# Nanobody mutations against the bacterial CRISPR-associated protein Csx3

Target sequence: MQNKIEIDLSNIFKTISCTNAKLSDLDQYIDMVLEQAGEGNEITLTGAAPIWLYLKIAHALHGKAKRLLYSAPGQGISDFEVFNHDPN

Starting nanobody, numbered sequentially along the chain: QVQLQESGGGLVQAGGSLRLSCAASGNLFRPLFNGWYRQAPGKERELVASITSSGKLNYADSVKGRFTISRDNAKNTVYLQMNSLKPEDTAVYYCAALFWFPNKSRGPYYYSYNYWGQGTQVTVSS

In silico complex, binder last:
């Protein structure tokens, strides 16, 4: 069974780094995302976070997630698909 | 909701030891990350030690070899054993956690949320 998992990047970096996202903590952010994401699931990324963090996390998820979506924080915009390895 | 409560702080002489506890209560489902943090007066809060749900550990360089984080899942409690304490370890110590939850109202959804404790004072005298 595939799960649908929402990951708020602001919760991750604020928990790990307390204040701002830090590039020196990137490996910890990736580890925490991958522990939640598992394999072959549908992942939605959201949260107020730097662009560089979104790019690094999306890259790390490419070989793990079946489908990746982005939900725009505070924009009221519908989610959009970043990639889908099984677009049926 | 999850609530975190620290305990075990106090006054100790340099070279001594303390064990901090962080008890989690409320609507618990699955911990993803537990961390101990400290904030000295006039300084930013910093991560001291952390443990993930898979058991991966991380320590600040300033405490490696002296502090040990551990978790008792049966008690929903995380510990920080602090040995060989130094005056520069003086700070308010906080615990924080990410917990994973099901969101039943929108189908088979999972999400995580972070929680912080109120802090416990550790003072190391010469």
């Amino acid at each position: 069974m595939q799960n649908k998992i929402e990951i708020d990047l602001s919760n991750i970096f604020k928990t790990i780094s307390c204040t701002n996202a830090k590039l020196s903590d990137l490996d910890q952010y990736i580890d925490m995302v991958l522990e939640q994401a598992g394999e072959g699931n549908e992942i939605t990324l959201t949260g107020a976070a730097p662009i560089w963090l979104y790019l690094k996390i999306a890259h790390a998820l490419h070989g793990k997630a079946k489908r990746l979506l982005y939900s725009a924080p505070g924009q009221g915009i519908s989610d959009f698909e970043v990639f889908n390895h099984d677009p049926n | 909701q999850v609530q975190l409560q620290e305990s075990g702080g106090g006054l100790v002489q340099a070279g001594g030891s303390l064990r901090l506890s962080c008890a989690a209560s409320g609507n618990l489902f699955r911990p993803l990350f537990n961390g101990w943090y400290r904030q000295a007066p006039g300084k930013e809060r910093e991560l001291v030690a952390s443990i993930t749900s898979s058991g991966k550990l991380n320590y600040a360089d300033s405490v490696k070899g002296r502090f040990t984080i551990s978790r008792d899942n049966a008690k929903n409690t995380v510990y920080l054993q602090m040995n060989s304490l130094k005056p520069e370890d003086t700070a308010v110590y906080y615990c924080a956690a990410l917990f994973w939850f099901p969101n039943k109202s929108r189908g088979p959804y999972y999400y995580s949320y972070n929680y912080w404790g109120q802090g416990t004072q550790v003072t190391v005298s010469s």

All structures and binding effects described here are predicted by computation, not measured in experiments.

## T to M at position 52, Y to F at position 109

This variant comes out ahead of the starting design in the prediction. In CDR2, T52 packs on the target's M32 and hydrogen-bonds to E35. Methionine gives up that bond but lies against D31, M32 and E35, so broader coverage of this helix may be the benefit. In CDR3, F109 rests on the target's K4 and E6, as tyrosine does. Both mutations enter the template, the best design so far, against which each new variant is compared.

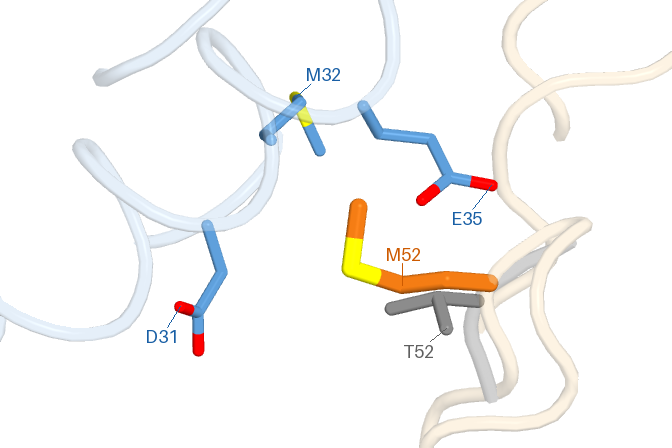
T to M at position 52 beside the target's D31, M32 and E35, with the old side chain gray, the new one orange and target residues blue. Dashes in these pictures mark polar contacts in a single prediction; only those that persist from model to model count as bonds in the text.

## S to R at position 53, Y to D at position 110

The predicted effect is neutral, and the template stays. R53 in CDR2 only grazes the target's E35, where serine makes a hydrogen bond. D110 in CDR3 keeps a backbone bond to K4 but loses the one to E6 and the packing on N3. A new hydrogen bond from the binder's N114 to the target's N11 may compensate.

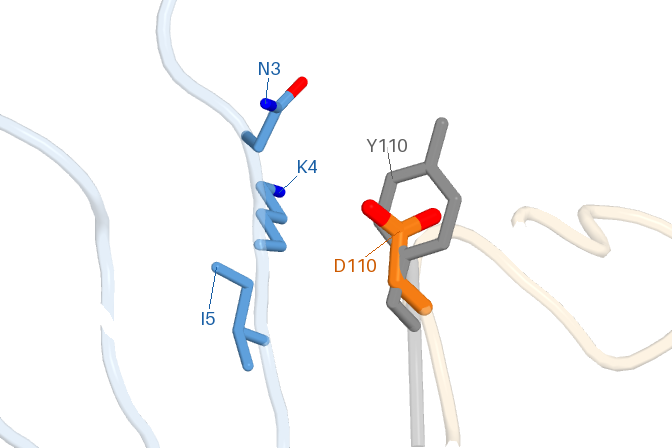
Y to D at position 110, with the target's N3, K4 and I5.

## F to N at position 33, N to G at position 58

The variant falls far behind in the prediction and is dropped. In the template, F33 of CDR1 covers the target's T15, I16 and M32, while N58 of CDR2 rests on Q28. The variant has no reliable modelled pose, so its contacts are unknown. Replacing an aromatic ring with a small polar group on a largely hydrophobic patch is a plausible cause, though glycine may contribute.

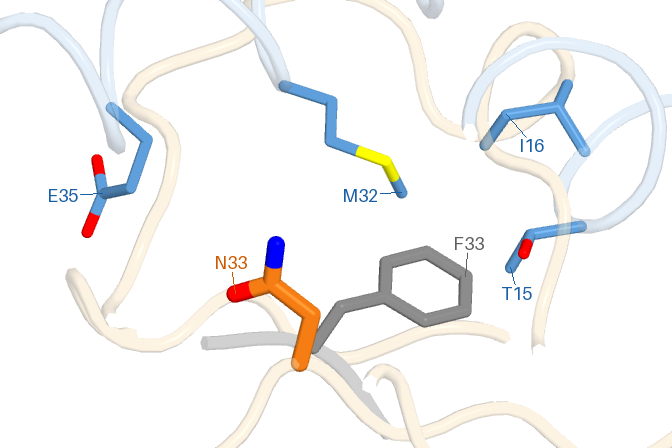
F to N at position 33, overlaid on the template's pose, with the target's T15, I16, M32 and E35.

## P to G at position 108, F to Y at position 109

These CDR3 mutations come out level in the prediction and are not kept. G108 loses proline's backbone bond to the target's K4. Y109 still packs on K4 and trades contact with E6 for a hydrogen bond to E42, while the binder's R106 gains salt bridges to E6 and D79. Since restoring tyrosine has no evident cost here, M52 probably matters more than F109 in the first variant.

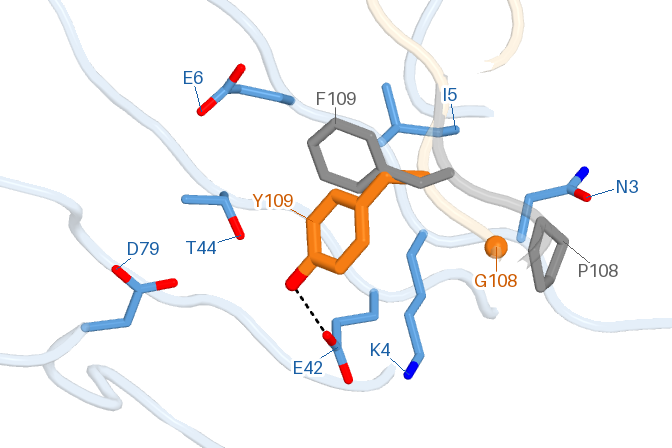
P to G at position 108 and F to Y at position 109, near the target's K4, E6, E42 and D79.

## S to G at position 54, F to M at position 109

The prediction hardly moves, leaving the template in place. G54 in CDR2 loses serine's hydrogen bonding to the target's E35. M109 no longer packs on E6, but still lies against K4 and bonds to its backbone. Backbone pairing with a strand needs no aromatic ring, which may explain the tolerance.

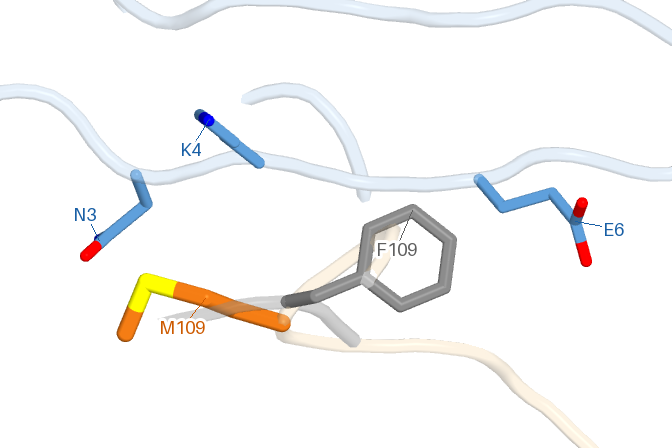
F to M at position 109, with the target's N3, K4 and E6.

## S to F at position 50, S to G at position 112

The predicted effect is negative, so both mutations are discarded. S50 in CDR2 has no stable target contact, whereas phenylalanine reaches the target's I16 and Q28. However, the binder's F33 loses I16 and its L32 loses Q36, suggesting that the added bulk disturbs existing packing. G112 in CDR3 also lacks serine's hydrogen bond to Q36, so either mutation could be responsible.

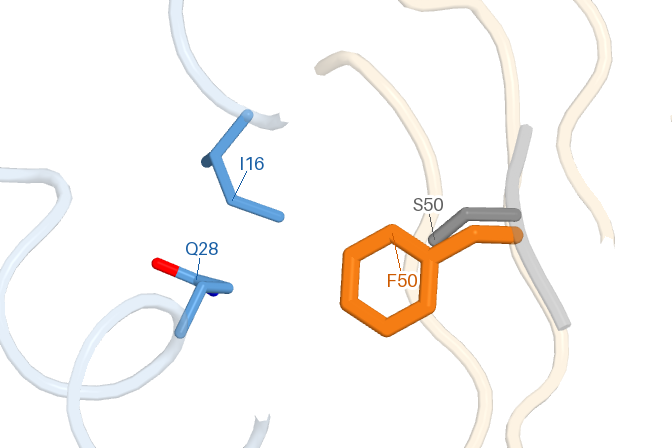
S to F at position 50, with the target's I16 and Q28.

## K to N at position 56, F to N at position 109

This pair is about even with the template in the prediction and is not adopted. N56 in CDR2 loses lysine's packing and salt bridge with the target's D31, and the binder's S54 loses a hydrogen bond to E35. N109 packs on the target's K4 and bonds to its backbone, while the binder's P108 settles on I5. Gains along the strand may balance losses on the helix.

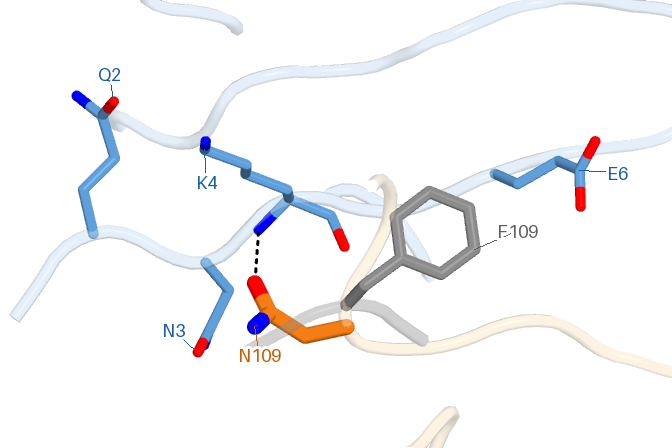
F to N at position 109, with the target's Q2, N3, K4 and E6.

## S to A at position 53, Y to I at position 110

There is no clear predicted effect, and the template is unchanged. A53 cannot make serine's hydrogen bond to the target's E35. I110 only brushes E6, without tyrosine's packing on N3 or its backbone bonds to K4 and E6. The contacts do not explain why these losses cost so little.

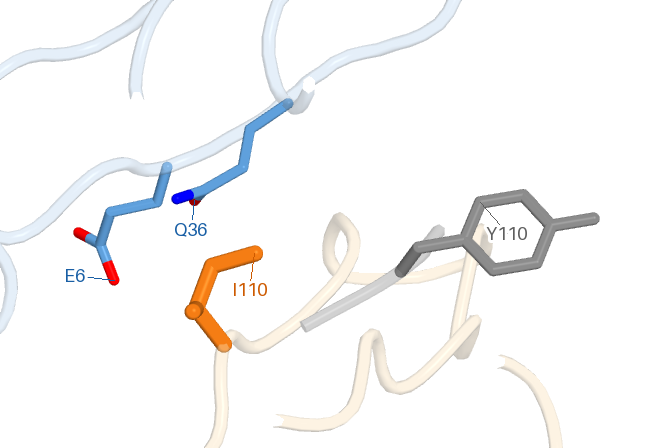
Y to I at position 110, with the old binder overlaid on the new pose, near the target's E6 and Q36.

## F to L at position 33, S to I at position 50

The variant comes out behind in the prediction and is set aside. L33 keeps the target's T15 and M32 but misses I16. I50 adds only a glancing contact with Q28, and the binder's M52 stops packing on E35. Leucine seems to fill the hydrophobic patch less completely than phenylalanine, although crowding at position 50 could also be involved.

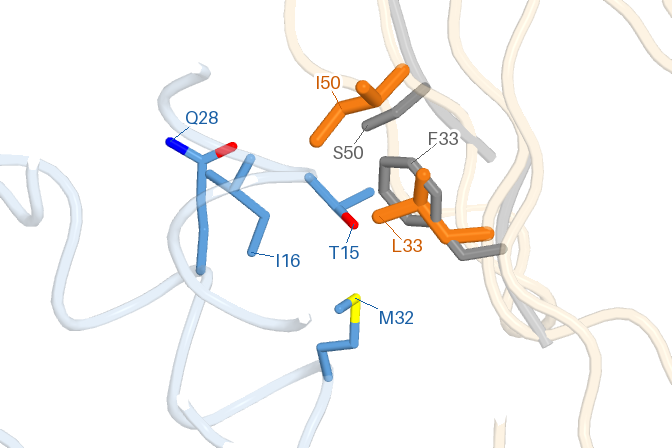
F to L at position 33 and S to I at position 50, with the target's T15, I16, Q28 and M32.

## F to T at position 33, K to Y at position 56

The predicted effect is strongly negative, and neither mutation is retained. No trustworthy pose emerges. Threonine removes the ring that covers the target's T15, I16 and M32, and tyrosine removes the charge that pairs with D31. Because that salt bridge is lost without clear cost in the N56 variant, position 33 is the likelier cause.

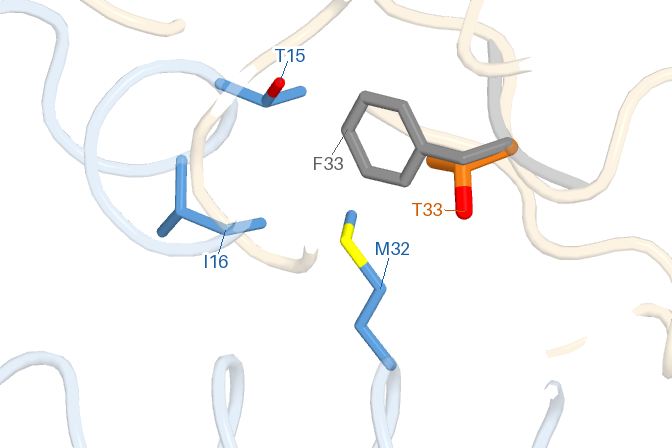
F to T at position 33, overlaid on the template's pose, with the target's T15, I16 and M32.

## M to H at position 52, S to K at position 53

The prediction puts this CDR2 pair behind, so the template stands. H52 only skims the target's Q28, M32 and E35, in place of methionine's close packing. K53 forms no salt bridge with E35, and the binder's S54 loses its backbone bond to that residue. A new salt bridge from the binder's R106 to E6 apparently cannot offset the looser grip on the helix.

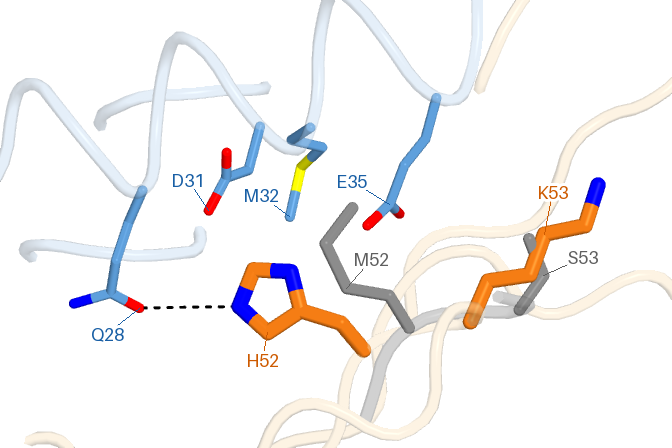
M to H at position 52 and S to K at position 53, with the target's Q28, D31, M32 and E35.

## N to D at position 58, W to T at position 100

The predicted result is a tie, and the template is kept. D58 still packs on the target's Q28 but brings a negative charge close to D31. T100 in CDR3 loses tryptophan's packing on I5 and Q36. Both changes look unfavorable, so the contacts leave this outcome unexplained.

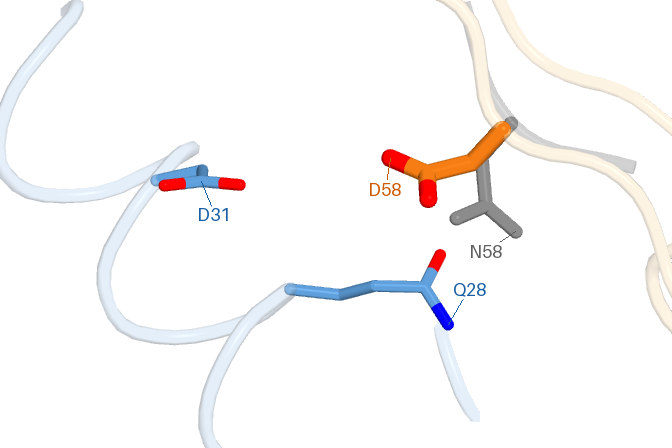
N to D at position 58, with the target's Q28 and D31.

## Y to V at position 111, N to L at position 114

This CDR3 variant comes out ahead in the prediction and becomes the template. Y111 makes only marginal contact with the target's E6, as does N114 with N11 and T15. Valine now packs on E6 and leucine on T15. Aliphatic side chains may fit better against the carbon portions of these polar residues, though the two contributions cannot be separated.

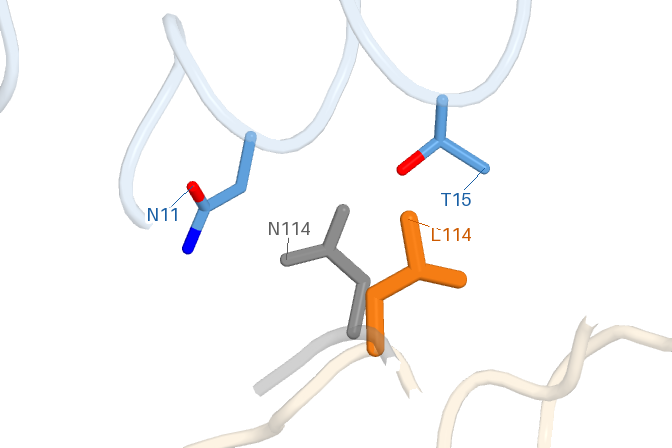
N to L at position 114, with the target's N11 and T15.

## M to Y at position 52, P to G at position 108

The predicted effect is positive, and both mutations join the template. Y52 packs on the target's M32 and E35 but not D31. Position 108 only grazes K4 before and after. Elsewhere, the binder's L32 gains packing on E35, N103 a hydrogen bond to E6, and R106 a salt bridge to D79. The binder's F33 loses I16, and S53 and the S54 backbone lose their bonds to E35.

The ring may suit the helix surface, while glycine may free CDR3 to reach the acidic residues. R106 also reaches D79 in the earlier G108 variant, though with no net predicted gain.

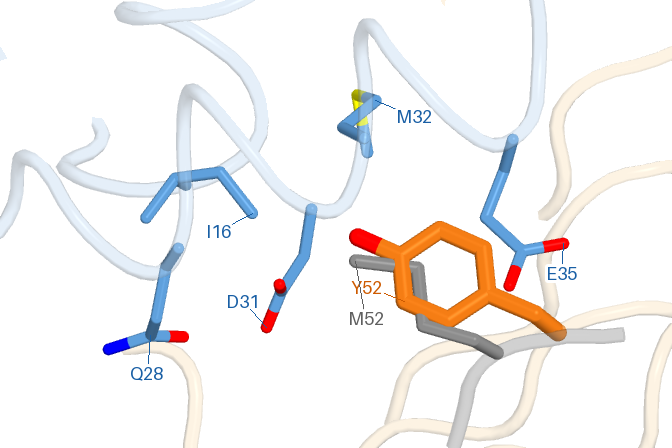
M to Y at position 52, with the target's I16, Q28, D31, M32 and E35.

## Y to I at position 110, S to N at position 112

In the prediction this variant lands behind, and it is not carried forward. In the current template, Y110 only brushes the target's E6, and isoleucine does the same. N112 loses the hydrogen bond from the S112 backbone to the target's N11, which makes it the more likely source of the cost.

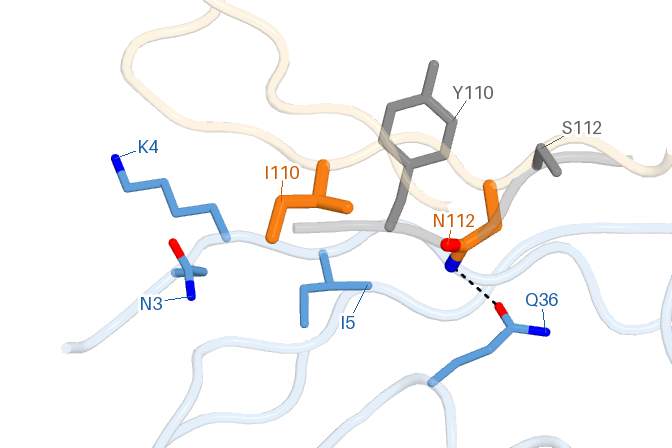
Y to I at position 110 and S to N at position 112, with the old binder overlaid on the new pose, near the target's N3, K4, I5 and Q36.

## K to R at position 104, Y to I at position 110

The predicted effect is negligible, so the template remains. Neither lysine nor arginine at CDR3 position 104 holds a target contact. I110 packs more closely on the target's E6 than tyrosine does, without evident benefit.

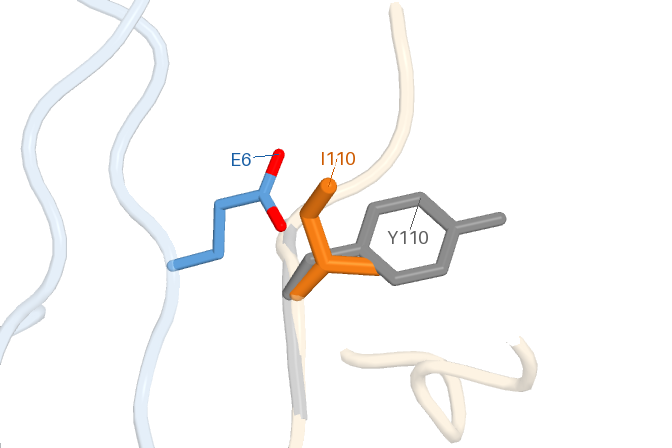
Y to I at position 110, with the target's E6.

## Y to I at position 110, Y to R at position 113

This pair comes out behind in the prediction and is left out. R113 loses tyrosine's light contact with the target's N11. I110 packs on N3 and takes over the backbone bonds to K4 and E6 from the binder's F109. The binder's V111 loses Q36, despite new contacts from Y52 to D31, F109 to K4 and S112 to Q36. CDR3 appears to slip along the target strand. Since I110 also occurs in neutral variants, R113 is the stronger suspect.

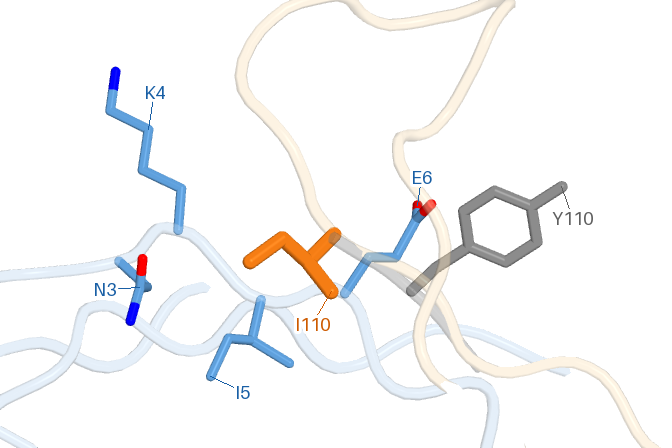
Y to I at position 110, with the target's N3, K4, I5 and E6.

## The final design

The best design carries Y52, G108, F109, V111 and L114. It comes out far ahead of the start in the prediction, with a confidently modelled interface.

Final sequence: QVQLQESGGGLVQAGGSLRLSCAASGNLFRPLFNGWYRQAPGKERELVASIYSSGKLNYADSVKGRFTISRDNAKNTVYLQMNSLKPEDTAVYYCAALFWFPNKSRGGFYVSYLYWGQGTQVTVSS

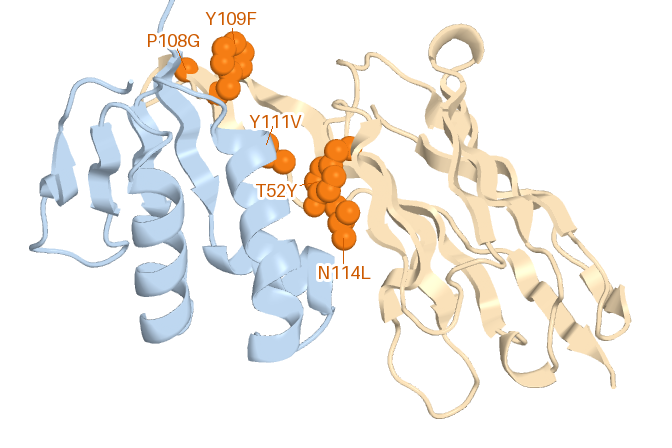
The final complex, with the target pale blue, the binder pale orange and side chains that differ from the start as orange spheres.

## What the predictions favor against Csx3

On the target's helices, the predictions favor large, mostly hydrophobic side chains over T15, M32 and E35. The binder's F33 appears central, supported by Y52 (or M52), L32, L98 and L114. Framework residues Y37 and L47 extend the contact to the target's T15 backbone, C18 and I16.

Along the target's strand, they favor a CDR3 whose backbone pairs with K4 and E6, with considerable freedom in the side chains at positions 109 and 110. In the final model, the binder's R106 pairs with the target's E6 and D79, V111 packs on Q36, and S112 bonds to N11. The binder's polar contacts from positions 53, 54 and 56 to E35 and D31 seem individually dispensable.

The predictions argue against replacing F33, especially with a small polar residue. More tentatively, because mutations come in pairs, they disfavor bulk at position 50, histidine at 52, loss of serine at 112 and arginine at 113.